The target was poly(3-hydroxyalkanoate) depolymerase from Chitinophaga solisilvae, possibly a single domain of it.

Target sequence: MKSEIIHLITQILIEIIPDLADADIDPNESFVKLGANSVDRGELIALTIERLDLNIFPTELASAQTVNELADLIEEKG

Starting nanobody (VHH), numbered sequentially rather than by an antibody scheme: DVQLQASGGGSVQAGGSLRLSCVASQNIFSRLIVGWYRQVPGSQRERVALIAGKMILYAGSVEGRFTISRDNAKNSIYLQMNNLKPEDSAVYYCRAFRRNDYWGQGTQVTVSS

Modelled complex:
């Protein structure tokens, strides 16, 4: 379950930061260390909500600092 | 209790087509991530196609040949498989998940060269 959500988030992140397509993305690595600035992170959250058709507000996901944490919040709140 | 029933498998010559169906015993597909997976003996189950909200994803090996769809009125998802190849031979499983995780029993697809 969670691994599939991680996969979906990772696909969206690669869309935002295409250089990550060739990387072995650690779902526990911080977005900052993956090269995501504050605009990228906001875009990731917004696209994830919109594309996965989630019934949650962006502020409910704002605390996530890693792909794994974002997936946890989506599983909990989504 | 939710049950997923997969059907539509069979034997076909390479280049042929099959359509797989998966029917849920309850109206669950509109709210869940749904998809098809396949497994050959001795290998891990691999993702073939997913519908997650507005996202539809395919494995690269099937893109352009397979189409996943959902019919919420019939509590069903489908996998249209065109231009089948021997390497598509596998047991195909439907899955529906988000907080819960439901699997169908599988349907065998055999493609002969």
């Amino acid at each position: 379950m969670k691994s599939e959500i991680i996969h979906l988030i990772t696909q969206i992140l690669i869309e935002i930061i295409p250089d990550l397509a060739d990387a072995d993305i650690d779902p526990n690595e911080s977005f900052v260390k993956l090269g995501a600035n504050s605009v990228d992170r906001g875009e990731l959250i917004a696209l994830t909500i919109e594309r996965l058709d989630l019934n949650i507000f962006p502020t409910e996901l704002a605390s996530a600092q890693t792909v794994n944490e974002l997936a946890d919040l989506i599983e909990e709140k989504g | 209790d939710v049950q997923l029933q997969a059907s539509g498998g069979g034997s076909v010559q390479a280049g042929g087509s099959l359509r797989l169906s998966c029917v849920a015993s309850q109206n669950i597909f509109s709210r869940l991530i749904v998809g098809w997976y396949r497994q050959v003996p001795g290998s891990q189950r691999e993702r073939v196609a997913l519908i997650a909200g507005k996202m539809i994803l395919y494995a690269g090996s099937v893109e352009g040949r397979f189409t996943i769809s959902r019919d919420n009125a019939k509590n069903s998802i489908y996998l249209q498989m065109n231009n089948l190849k021997p390497e598509d031979s596998a047991v195909y499983y439907c899955r529906a998940f988000r907080r819960n995780d439901y699997w169908g029993q599988g349907t065998q697809v055999t493609v002969s060269s």

All structures and outcomes described here came from computational prediction, and none was measured in an experiment.

The first design, L57Y in the binder's CDR2, was predicted to diminish binding relative to the starting nanobody. The leucine had rested against L8 on a target helix, whereas the tyrosine variant could not be placed reliably on the target. The larger ring may have been hard to accommodate, and the starting nanobody remained the current lead.

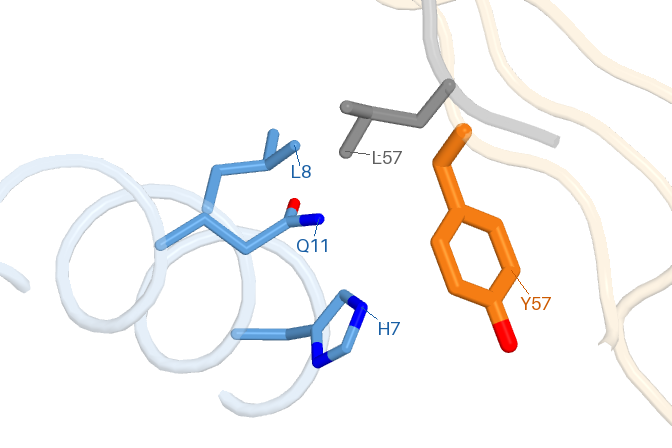
L57Y is shown with target H7, L8 and Q11, with the old side chain in gray, the new one in orange and target residues in blue. Dashes in these pictures mark polar contacts in a single prediction; a bond that most other predictions lack is treated as absent in the text.

A52V, also in CDR2, was predicted to diminish binding and was dropped. The alanine had lain against target L8, and with valine no dependable arrangement of the complex emerged. Branching so close to the backbone may have been awkward here.

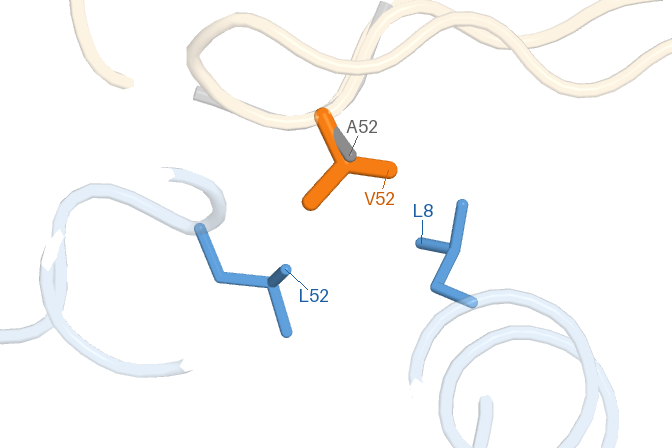
A52V is shown with target L8 and L52.

Together, the CDR2 changes G53P and L57T were predicted to boost binding greatly. Glycine had only grazed target R51, L52 and D53, while proline settled against L52 and D53. Threonine exchanged the leucine's contact with target L8 for a hydrogen bond to H7. Among other shifts, binder K54 reached target E50, binder R98 bonded to the backbone of target D53, and binder A52 drew away from target L8. Proline may have stiffened the loop while threonine supplied a small polar partner for histidine, but their contributions could not be separated. Both were carried forward in the current lead.

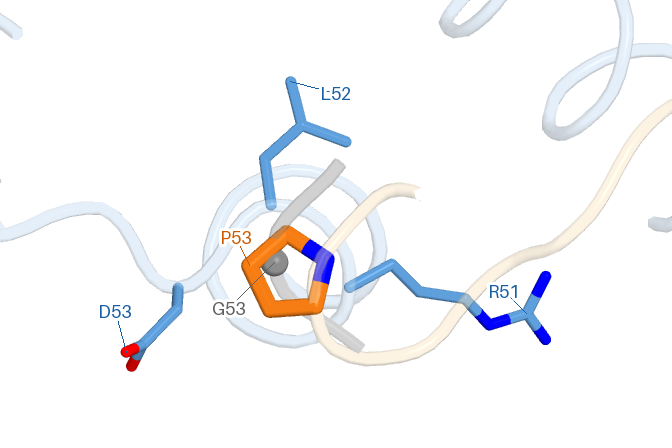
G53P is shown with target R51, L52 and D53.

In CDR3, R98G was predicted to diminish binding sharply and was rejected. The arginine had formed hydrogen bonds to the backbone of target L52 and D53, but glycine merely brushed target M1. The change probably removed an anchor on this target loop and may also have made CDR3 more flexible.

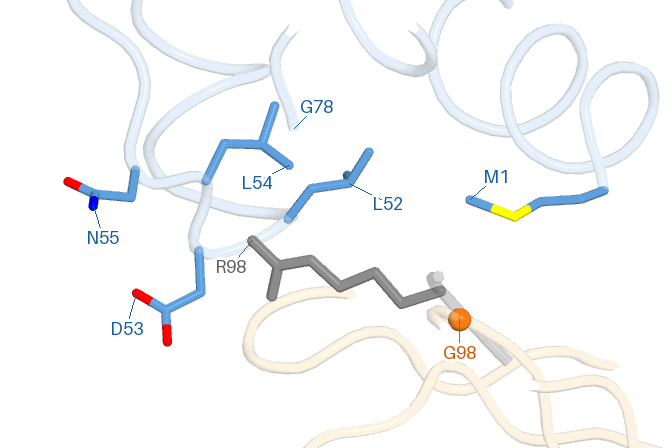
R98G is shown with target M1, L52, D53, L54, N55 and G78.

The next design introduced A52P, which was predicted to boost binding. Alanine by then made only glancing contact with target L8, R51 and L52, and proline packed against them. Binder I33 also met target L52, and binder L50 met target E4 and H7, although the salt bridge from binder R47 to target E4 was among the contacts lost. Since valine had fared poorly here, albeit in the starting background, proline's compact ring and restricted backbone were a likelier explanation than added bulk. This design became the current lead.

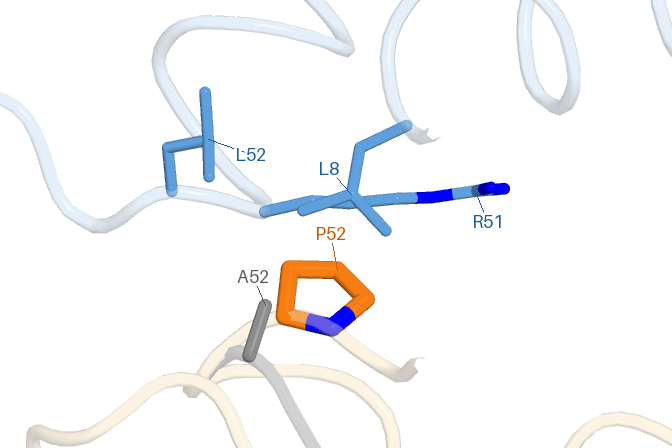
A52P is shown with target L8, R51 and L52.

L50S, in CDR2, was predicted to diminish binding and was not kept. Leucine had covered target E4, H7 and L8, whereas serine made a backbone-mediated hydrogen bond with target Q11. Neither that bond nor the restored salt bridge between binder R47 and target E4 appeared to compensate for the lost hydrophobic surface.

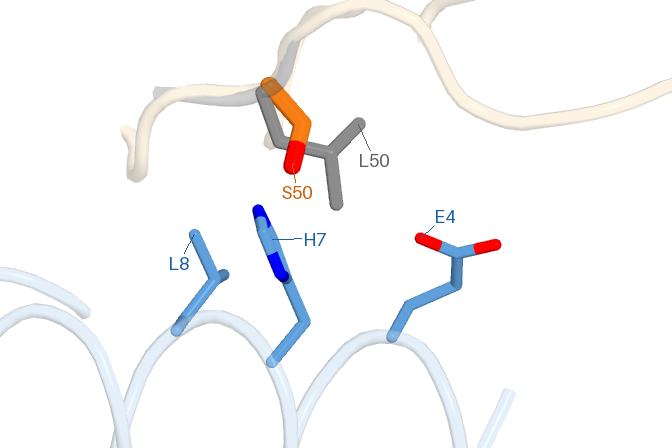
L50S is shown with target E4, H7 and L8.

Further along CDR2, Y58D was predicted to diminish binding severely, leaving the current lead in place. The tyrosine had leaned on target Q11, and the aspartate variant had no trustworthy placement. A short, charged side chain was plausibly a poor substitute for a broad aromatic ring.

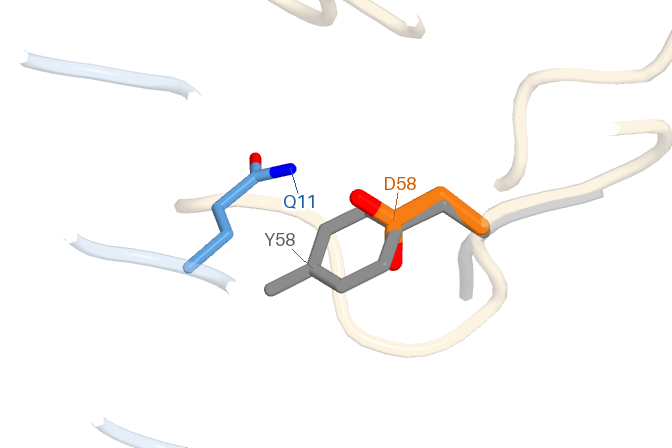
Y58D is shown with target Q11, with the variant superimposed on the earlier design's pose.

The design carrying L50E was predicted to diminish binding greatly and was discarded. Its orientation on the target was uncertain, so no new contacts could be assigned. In the leucine's place, a carboxylate would have lain near the acidic E4 and nonpolar L8 of the target, probably incurring both charge repulsion and a cost for shedding water.

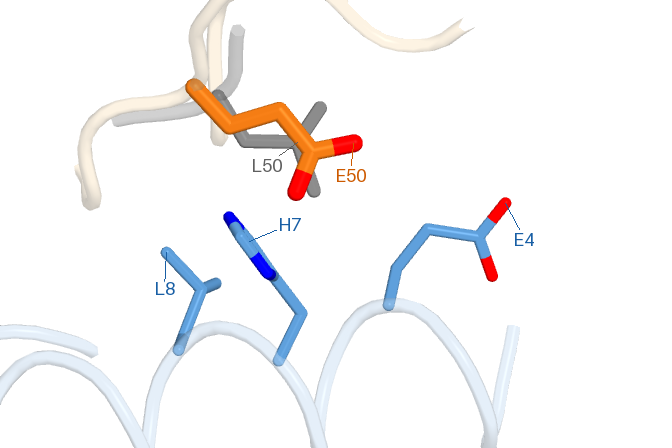
L50E is shown with target E4, H7 and L8.

Y58N was predicted to diminish binding and was set aside. Asparagine kept no consistent contact with the target, forfeiting the tyrosine's packing on Q11. Because this neutral counterpart of aspartate suffered less, losing the ring and adding negative charge may each have carried a cost.

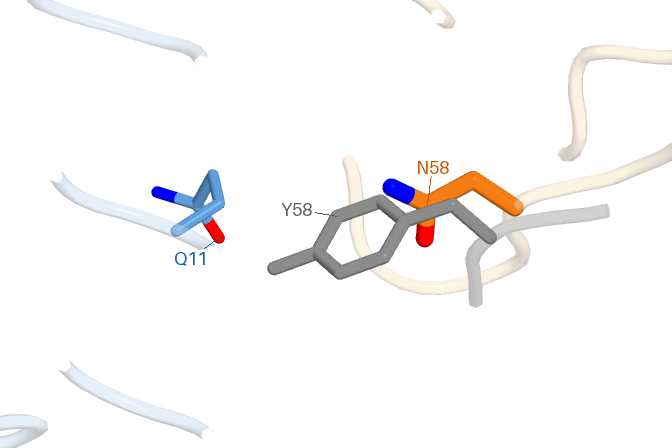
Y58N is shown with target Q11.

Pairing Y58D with the CDR3 change R99F was predicted to diminish binding steeply, and neither was retained. Aspartate only skimmed target Q11. Arginine had donated a hydrogen bond to the backbone of target G78, which phenylalanine, with no side-chain donor, scarcely reached. Y58D alone had already been very damaging, so R99F evidently offered no rescue, but its own effect remained unknown.

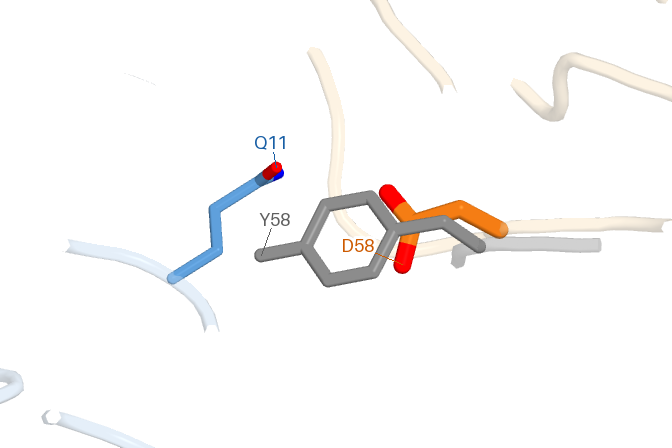
Y58D, from the paired design, is shown with target Q11.

K54R, in CDR2, was predicted to diminish binding, so lysine stayed. The lysine had lain along target E50, R51 and D53, with a backbone-to-backbone hydrogen bond to R51. Arginine preserved that bond, added one to the E50 backbone and formed a salt bridge with D53. These local gains did not explain the outcome. The cost may have arisen elsewhere, as binder L50 lost its packing on target E4 and H7, and binder P52 lost its packing on target R51.

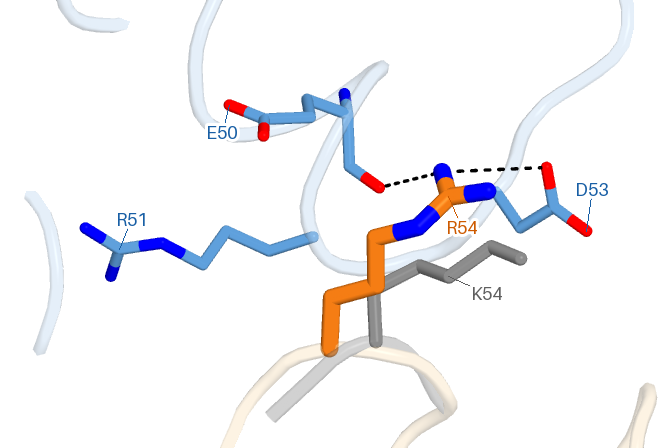
K54R is shown with target E50, R51 and D53.

Introducing L50F was predicted to diminish binding heavily, and the current lead stood. Where leucine had fitted against target E4, H7 and L8, phenylalanine yielded no reliably positioned complex. Taken with serine and glutamate, this suggested that the site needed leucine's size and shape as well as its nonpolar character.

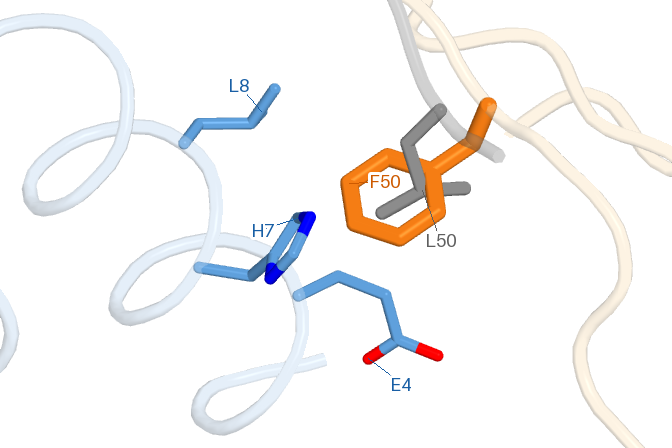
L50F is shown with target E4, H7 and L8.

In CDR1, I33L was predicted to leave binding essentially unchanged and was not adopted. Isoleucine had touched target L8 and L52, while leucine retained only L52. The contact from this position to L8 therefore seemed to contribute little.

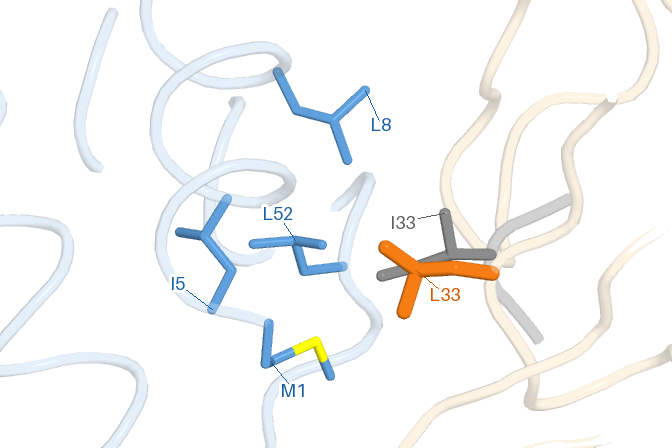
I33L is shown with target M1, I5, L8 and L52.

P53Q was predicted to diminish binding by a wide margin, and proline was kept. Glutamine maintained the proline's packing on target L52, extended it to D53 and made a backbone-to-backbone hydrogen bond with target R51. Elsewhere, binder M55 gained target L8 and I12, while binder I33 and L50 lost some packing. These mixed shifts did not account for so large a decline, which may instead have reflected the loss of proline's constraint on the loop.

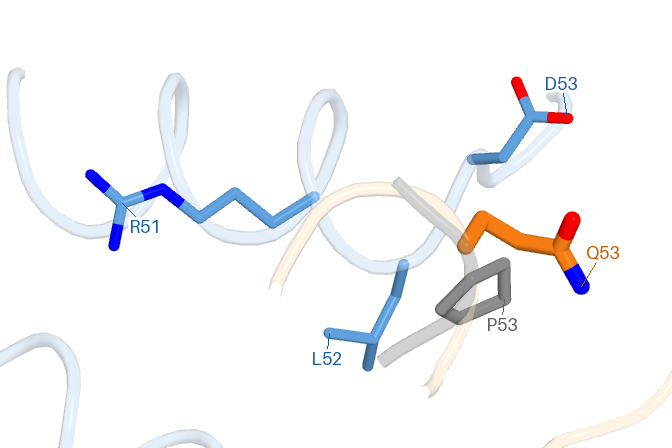
P53Q is shown with target R51, L52 and D53.

The change Y58T was predicted to diminish binding and went no further. Threonine made no lasting contact in place of the tyrosine's with target Q11, although binder R98 gained a hydrogen bond to the backbone of target D53. Like aspartate and asparagine, threonine was probably too short to stand in for the ring.

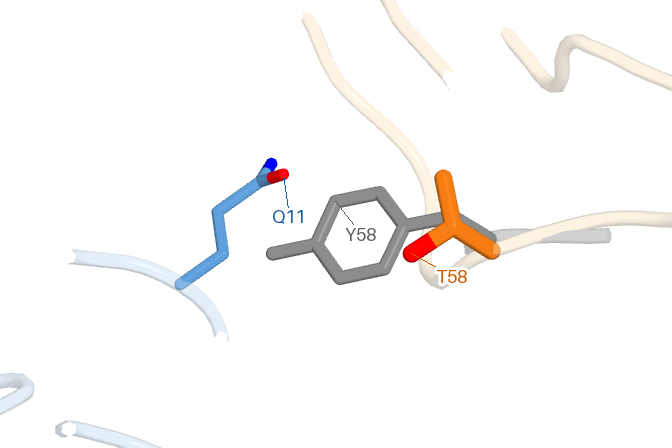
Y58T is shown with target Q11.

V34P, in CDR1, was predicted to boost binding. Neither valine nor proline engaged the target consistently, so the effect was presumably indirect, perhaps through the shape of the neighboring backbone. Binder Y37 regained its packing on target E4, binder R47 its salt bridge to E4, and binder P53 its contact with target D53. Meanwhile, binder I33 released target L52, and binder L50 released E4 and H7. Similar shifts had accompanied K54R, so the contacts alone did not explain the gain. The change was carried into the current lead.

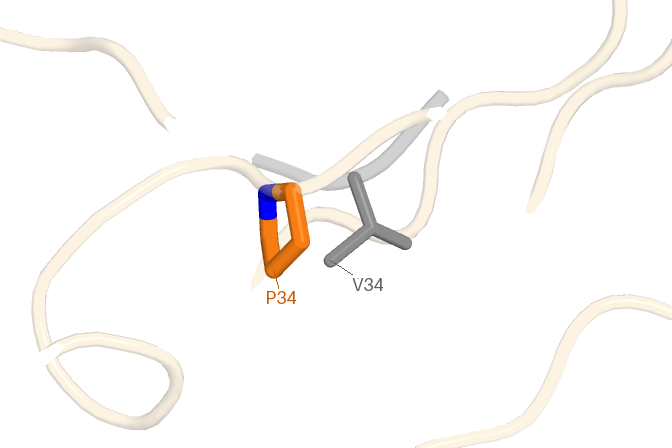
V34P is shown with no target residue near enough to be drawn.

The best design overall thus combined V34P, A52P, G53P and L57T. These changes were predicted to boost binding greatly over the starting nanobody, although confidence in the modelled interface was only moderate.

Final sequence: DVQLQASGGGSVQAGGSLRLSCVASQNIFSRLIPGWYRQVPGSQRERVALIPPKMITYAGSVEGRFTISRDNAKNSIYLQMNNLKPEDSAVYYCRAFRRNDYWGQGTQVTVSS

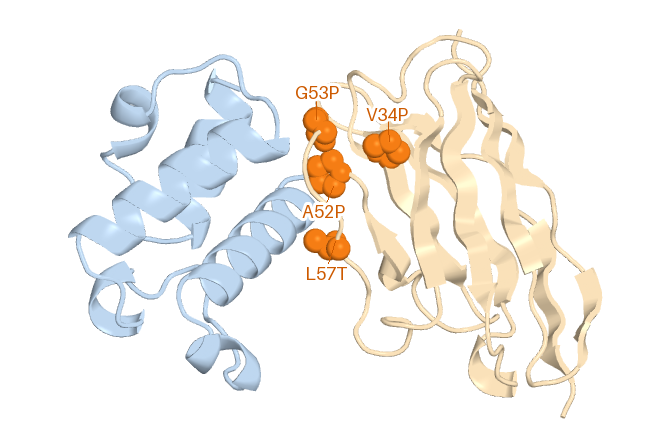
The whole final complex is shown with the target in pale blue, the binder in pale orange and the side chains that differ from the start as orange spheres.

Against this target, the predictions favored a compact, probably rigid CDR2 spanning the helix that bears L8 and the segment from E50 to D53. On the binder, this meant prolines at 52 and 53 against target L52, with L50 and M55 offering nonpolar surface to target L8. Lysine was preferred to arginine at 54, and tyrosine to shorter polar residues at 58. Threonine at 57 was supported only in company with P53, while proline at 34 appeared to help from outside the interface.

Polar contacts surrounded this core. Binder Y37 and R47 in the framework and R95 in CDR3 engaged target E4, while binder F97 covered target M1 and E4, though none of these positions was varied. Binder R98 and R99 supplied hydrogen bonds to the target backbone at D53 and G78, with the clearer evidence of importance belonging to R98. The predictions argued against small polar, acidic or aromatic residues at binder position 50, valine at 52, glutamine at 53, tyrosine at 57, aspartate at 58 and glycine at 98. They also cautioned against choosing a change merely because it added local contacts.